# Changing a minibinder against an AbiEii/AbiGii toxin family protein

The starting design, an 85-residue helical minibinder, lay against a Verrucomicrobiota nucleotidyl transferase of the AbiEii/AbiGii toxin family. All structures and binding effects here were computed, not measured.

Target (possibly one domain): MKLHSLEAVFRALNEAGVRYLVAGGVAVIAHGYVRFTQDLDLVIALDEPNAREAMKTLGRLGYQPRIPVKAEQFADAATRESWIREKQMLVFQLVSNAHPTVAIDVFVREPFDFEKEQRNAVRHELAPGVIVPVISLETLLRLKREANRPHDQQDIRMLTRQRSGTDLP

Starting binder: DDDDDDKKKYAKKVEKKAEKFVREHVKELKKRHRDGEIDDDEFEEDAEEYLEAVRLAARFQLGDAKFSKKLFEKLKKSLKEFLAN

Predicted starting complex, target first:
Amino acid sequence: MKLHSLEAVFRALNEAGVRYLVAGGVAVIAHGYVRFTQDLDLVIALDEPNAREAMKTLGRLGYQPRIPVKAEQFADAATRESWIREKQMLVFQLVSNAHPTVAIDVFVREPFDFEKEQRNAVRHELAPGVIVPVISLETLLRLKREANRPHDQQDIRMLTRQRSGTDLP
Amino acid sequence: DDDDDDKKKYAKKVEKKAEKFVREHVKELKKRHRDGEIDDDEFEEDAEEYLEAVRLAARFQLGDAKFSKKLFEKLKKSLKEFLAN
């Protein structure tokens, strides 16, 4: 996962005014557990204007859906519900030839109250003027406990061990 | 003035934590390579991608692109030394 591609994605989302939160492996890294990750996991506010702007913005960076649908279809709530029901979709995956080291996974449902979590998010300046909102450690741990895969269990162990005592900022 | 001292202490903690993570990750990569799970090219790619993850983590924790680049280069050198053994 190349840092310059992440910076480009976050800069573009911020400049477009897209409301998003970083989750998954990048959030694990941001909370202090250094590990390999290839996907950028995003939770976005799923109102139609925000979802449409997110897809337009990612499209300008060369991102295309991995499945044979149009990215703009993601903005329609009934379409997302059909994808959840018919494809058992958890994330909407996008890939770019311009940014091949950063696949993007967008949650098809809000896994938490977005506005509440946005107020609790940890904000990082990844580059000059590039502010990245990351879900809180509490929410990150909760999502991993719910998923409960072996790598989620490892992430929980490492995140909680590092948070006990002197390892925090 | 006091903020500068706190940042230096925190940066040293991040550096030590990153060095430990690199050592542990390289040990696991060496095991997978020895066991035939990854070949030489996969080993080098995975090690480089892990160093990029360390650089990303330092950028998130310190917000200092110059420091995170210095840390990355230091860890890359340490990785080459581990691979030589």

The binder's second helix supplied most contacts. Its Phe60 sat among target Val26, Ala30, His124, Leu126 and Val132, its Leu56 lay against target Leu6 and Ile29, and its Arg59 paired with target Glu7. The first helix reached target Val34 and the tail at Asp167 and Pro169.

Each candidate was made from the incumbent, the best design so far, and compared with it.

## Tyr10Arg and Glu49Met

Tyr10Arg with Glu49Met was a predicted improvement, and became the incumbent. Binder position 10, in the first helix, lost its packing on target Pro169. In the second helix, Met49 met target Phe36 as glutamate had, plausibly suiting the ring better without a charge. Binder Lys17 and Gln61 also gained hydrogen bonds to the target backbone.

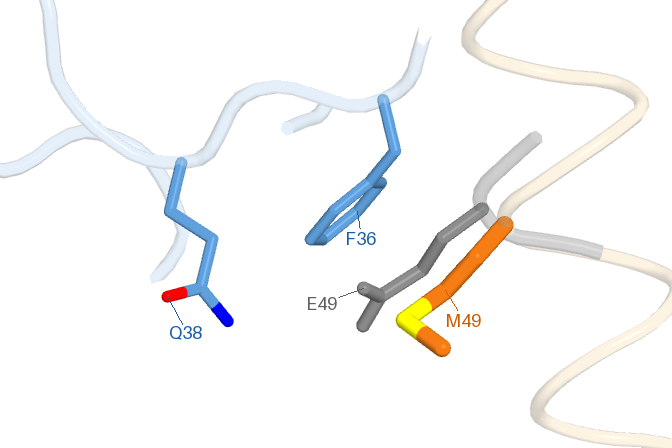
Glu49Met beside target Phe36 and Gln38, with the old side chain gray, the new one orange and target residues blue. Only one of the repeated predictions is pictured each time, with dashes for its possible hydrogen bonds; the description keeps to bonds found in a majority of the models.

## Val22Leu and Gln61Leu

Val22Leu and Gln61Leu raised predicted affinity and were kept. Binder position 22 had no steady contact either way. Position 61, in the second helix, traded a hydrogen bond to target Ile29's backbone for packing on target Ala30, still touching Gly32. These small residues may favor a compact nonpolar neighbor.

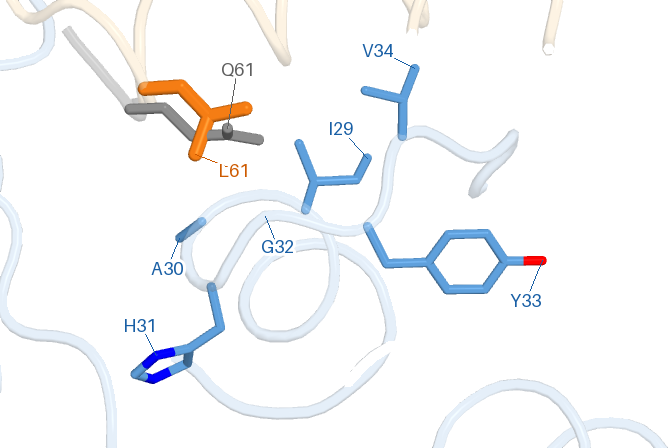
Gln61Leu with target residues Ile29 through Val34.

## Lys13Ile and His25Glu

Once introduced, Lys13Ile and His25Glu improved modelled binding and were carried forward. Binder Lys13 had only grazed target Thr166, whereas Ile13 packed along target Asp167, Leu168 and Pro169, perhaps steadying that tail. Binder Arg10 gained a hydrogen bond to target Pro169's backbone, and binder Lys17 a salt bridge to target Asp167. Position 25 made no lasting contact.

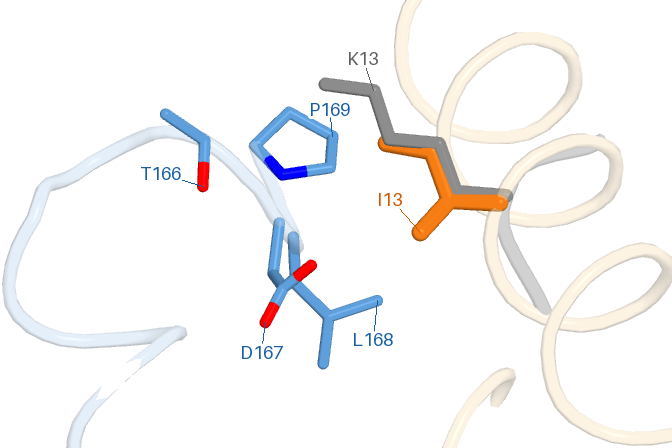
Lys13Ile with target Thr166, Asp167, Leu168 and Pro169.

## Lys17Glu and Phe60Met

With Lys17Glu and Phe60Met, the candidate was predicted to roughly match the incumbent, which stayed. Binder position 17 exchanged its contacts with target Gly32, Asp167 and Leu168 for a salt bridge to target Arg161. Binder Met60 lost target Val26 but kept phenylalanine's other contacts, suggesting that this pocket could accept another large nonpolar side chain.

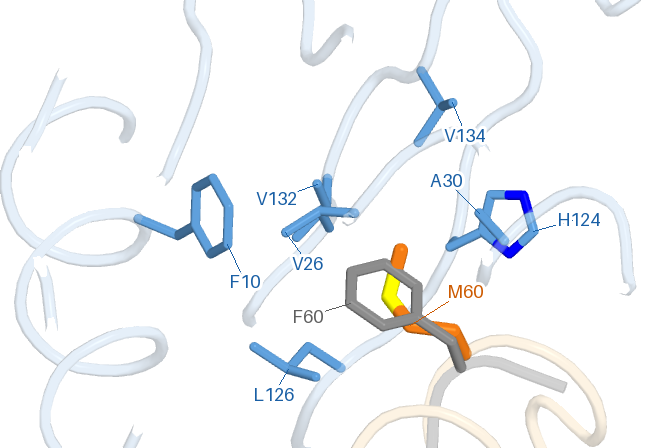
Phe60Met among target Val26, Ala30, His124, Leu126 and Val132.

## Asp2Glu and Glu15Gln

Asp2Glu with Glu15Gln brought no appreciable predicted change and was set aside. Neither first-helix position held the target, before or after. Binder Arg10 lost target Pro169 and binder Lys17 lost its bond to target Gly32, at no evident cost.

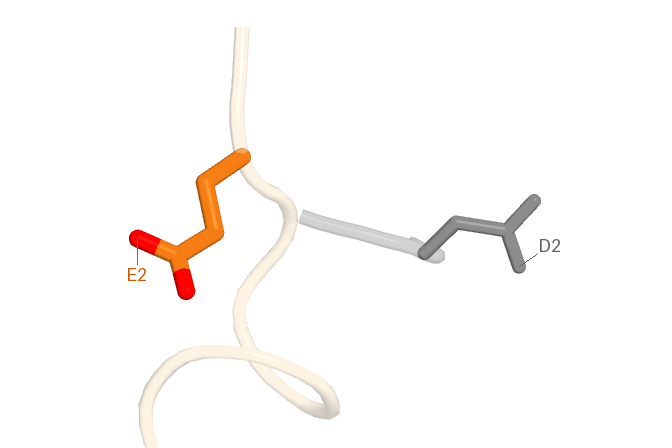
Asp2Glu, with the old binder laid onto the new pose and no target residue near enough to draw.

## Lys9Arg and Leu61Phe

Lys9Arg and Leu61Phe lowered predicted affinity and were dropped. Binder position 9 lost a faint touch on target Pro169. Binder Phe61 packed on target His31 and Gly32, leaving Ala30, so the ring may have fitted less well than leucine. The backbone bonds from binder Arg10 and Lys17 vanished too, but the previous candidate had tolerated that.

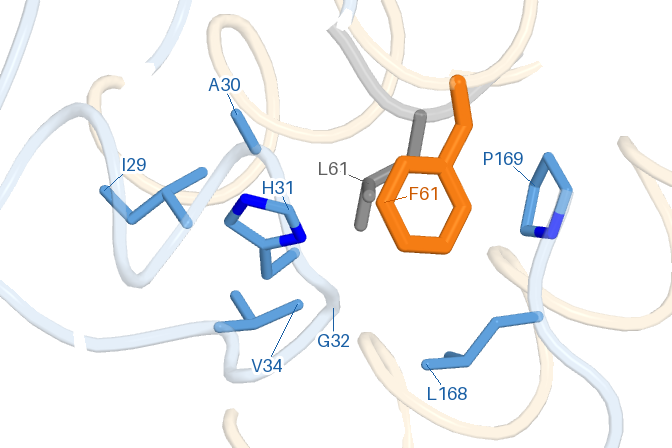
Leu61Phe near target Ala30, His31 and Gly32.

## Lys17Arg, Ala18Ile and Ala47Gln

Together, Lys17Arg, Ala18Ile and Ala47Gln impaired modelled binding, so the incumbent remained. Binder Arg17 gave up target Gly32 and Asp167 for Gln162 and hydrogen bonds to Thr166. Binder Ile18, like alanine, only brushed target Val34, and position 47 made no steady contact. Binder Leu61 slipped off target Ala30. No single change could be blamed.

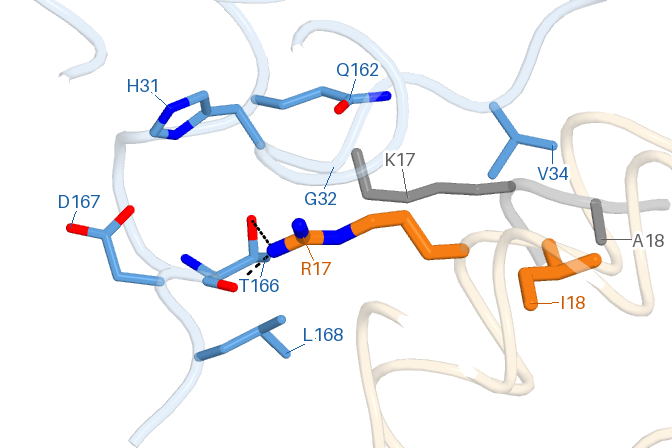
Lys17Arg and Ala18Ile near target Gly32, Val34, Gln162 and Thr166.

## Leu56Lys, Ala57Leu and Phe60Asn

Against Leu56Lys, Ala57Leu and Phe60Asn, the incumbent was predicted to be the far better binder, and stayed. The candidate could not be placed reliably on the target. The original second-helix residues had covered target Leu6, Val34 and the pocket around Leu126. Burying charged or polar groups there would probably be costly, and leucine might have crowded target Val34.

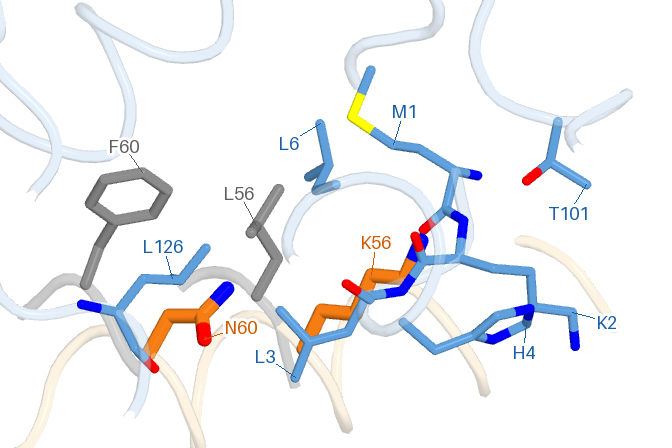
Phe60Asn and Leu56Lys laid onto the earlier pose, near target Leu3, Leu6 and Leu126.

## Asp6Arg, Lys17Arg and Leu79Gln

Asp6Arg, Lys17Arg and Leu79Gln made a predicted advance, giving a new incumbent. Binder Asp6 had scarcely reached target Pro169; the longer Arg6 packed on it and hydrogen-bonded to its backbone. Binder Arg17 lost the salt bridge to target Asp167 but bonded to the backbones of target Gly32 and Thr166. Third-helix position 79 stayed off the interface. Lys17Arg had also appeared in a losing candidate, so its own effect was unclear.

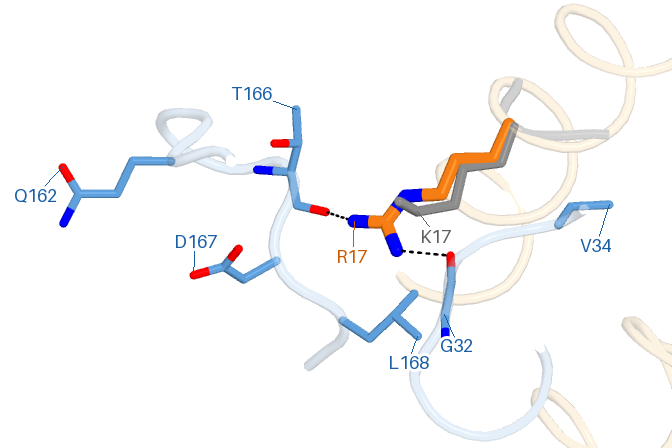
Lys17Arg with target Gly32, Thr166, Asp167 and Leu168.

## Lys8Arg, Lys16Pro and Ala53Ile

Lys8Arg, Lys16Pro and Ala53Ile increased computed affinity and were retained. Binder Ala53, in the second helix, had only skimmed target Arg35 and Phe36; Ile53 packed on target Ile29 and Phe36. Binder Tyr50 replaced Met49 against that ring. Filling a nonpolar gap was the likeliest explanation, since positions 8 and 16 had no steady contact, although proline can disturb a helix.

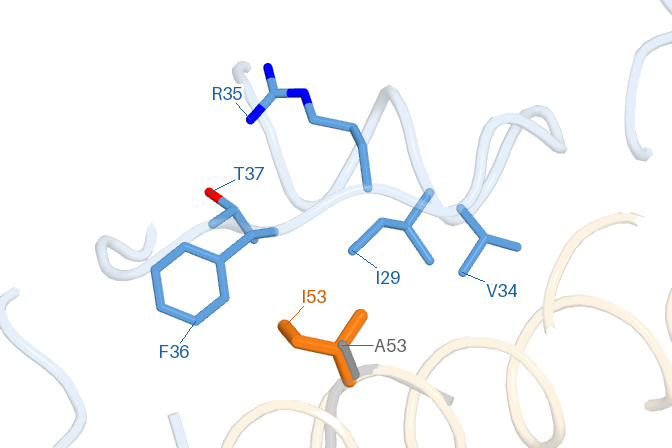
Ala53Ile with target Ile29, Arg35 and Phe36.

## Asp4Ile and Ser78Lys

Introducing Asp4Ile and Ser78Lys had essentially no effect on predicted binding, and neither was kept. These positions, in the binder's first and third helices, did not engage the target with either side chain.

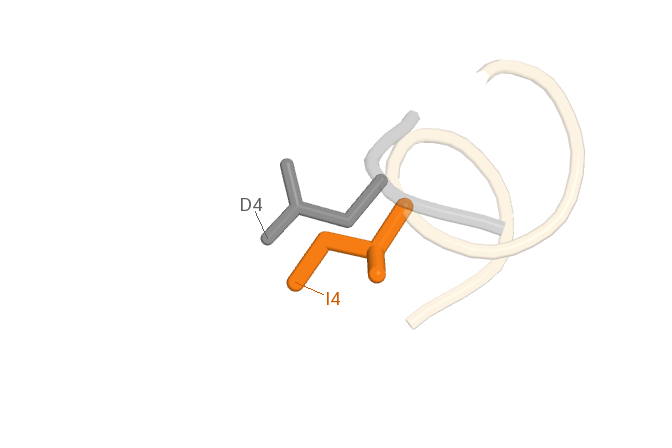
Asp4Ile, with no target residue close enough to show.

## Arg17Met, Ala18Glu and Glu52Arg

Arg17Met, Ala18Glu and Glu52Arg left the incumbent far ahead in predicted binding, and were discarded. Binder Met17 touched target Val34 but lost arginine's hydrogen bonds to target Gly32 and Gln162. Binder Glu18 made no steady contact. Binder Glu52 had packed on target Lys2 and bonded to target Leu3's backbone; Arg52 lost that bond and put positive charge beside the lysine, probably causing repulsion. Several first-helix contacts with target Pro169 also disappeared.

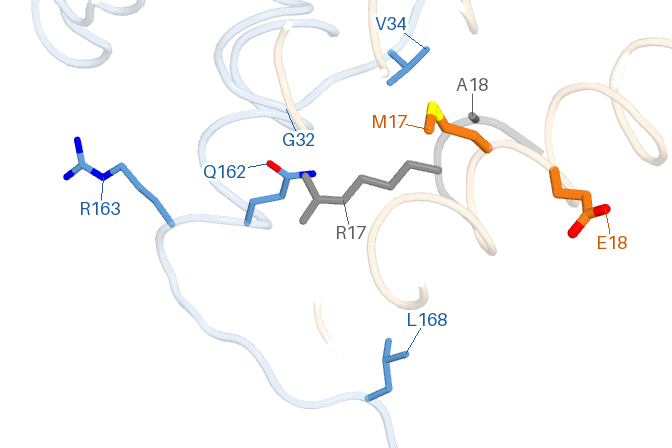
Arg17Met and Ala18Glu near target Gly32, Val34 and Gln162.

## Lys31Arg and Ser78Lys

Lys31Arg with Ser78Lys came out about level in predicted binding, and the incumbent stood. Neither binder position had a lasting target contact, before or after.

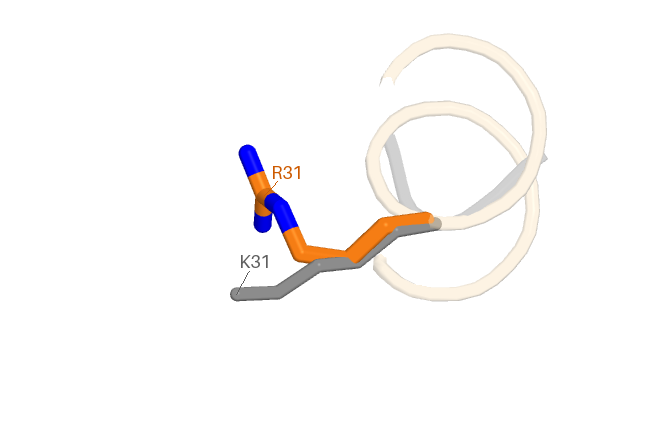
Lys31Arg, with no target residue within drawing range.

## Glu52Arg and Phe60His

Glu52Arg and Phe60His sharply reduced predicted affinity and were not adopted. No trustworthy binding arrangement emerged, so any explanation rested on the old contacts. Binder Arg52 may again have repelled target Lys2, while histidine, smaller and more polar than phenylalanine, may have suited the pocket around target Leu126 poorly.

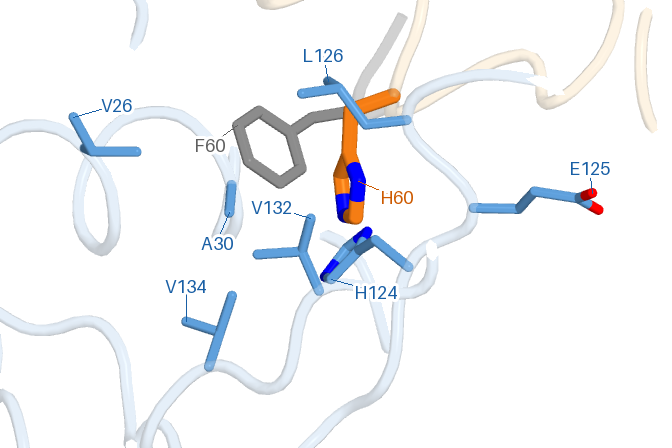
Phe60His laid onto the earlier pose, among target Val26, Ala30, His124 and Leu126.

## Ala18Ile and Phe72Leu

In this binder, Ala18Ile and Phe72Leu weakened modelled binding and were left behind. Binder position 18 still only grazed target Val34, and third-helix position 72 had no steady contact. Binder Arg55 lost its packing on target Leu3. These contacts explained little, though both candidates carrying Ile18 had fared worse.

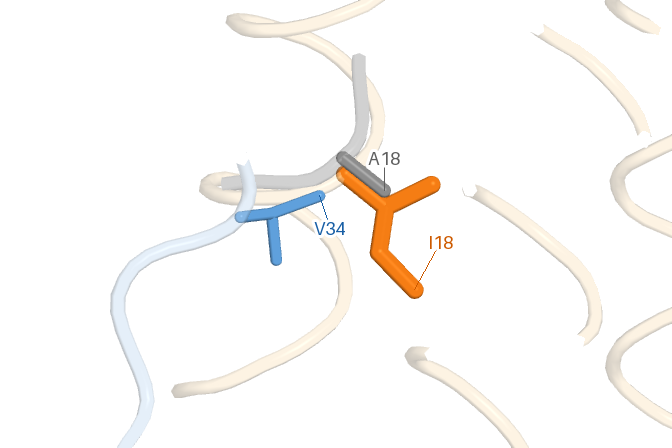
Ala18Ile beside target Val34.

## Arg10Val, Glu52Tyr and Ile53Trp

With Arg10Val, Glu52Tyr and Ile53Trp, the candidate was predicted to fall far short of the incumbent, which held. Binder Val10 still packed on target Pro169 but lost the hydrogen bond there and the contact with target Leu168. Binder Tyr52 kept target Lys2 but lost the bond to Leu3's backbone. Binder Trp53 added target Met1 and Thr37 to isoleucine's contacts, yet may have been too bulky.

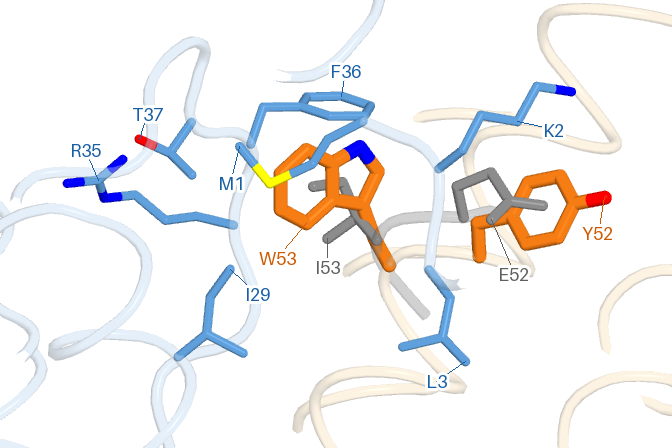
Ile53Trp and Glu52Tyr near target Met1, Lys2, Ile29 and Phe36.

## The resulting design

The best design was the one formed by adding Lys8Arg, Lys16Pro and Ala53Ile. It also carried Asp6Arg, Tyr10Arg, Lys13Ile, Lys17Arg, Val22Leu, His25Glu, Glu49Met, Gln61Leu and Leu79Gln. It was predicted to bind far better than the start, with a confidently modelled interface.

Final binder: DDDDDRKRKRAKIVEPRAEKFLREEVKELKKRHRDGEIDDDEFEEDAEMYLEIVRLAARFLLGDAKFSKKLFEKLKKSQKEFLAN

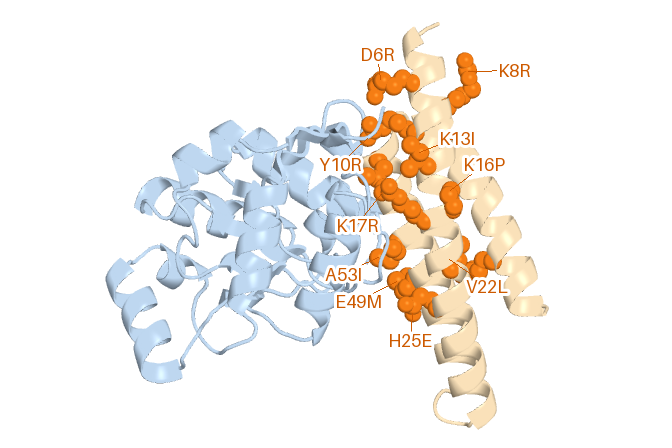
The whole final complex, with the target pale blue, the binder pale orange and side chains that differ from the start as orange spheres.

## What this target wants from a binder

The predictions favored a largely nonpolar face on the binder's second helix. Position 60 suited phenylalanine, or apparently methionine, in the pocket around target Leu126. Leu56 covered target Leu6, Ala57 met target Val34, Ile53 bridged target Ile29 and Phe36, and Leu61 lay over target Ala30 and Gly32. Alongside them, binder Glu52 complemented target Lys2 and the backbone of Leu3.

On the first helix, the predictions favored Ile13 against the target's tail, with long hydrogen-bond donors nearby: Arg6 and Arg10 at target Pro169, and Arg17 at target Gly32, although Glu17 was tolerated in one pairing.

They disfavored candidates with polar residues at binder position 60, lysine at 56, arginine or tyrosine at 52, large rings at 53 or 61, or larger side chains at 18 or 57. Because every change came with others, these preferences remain inferences.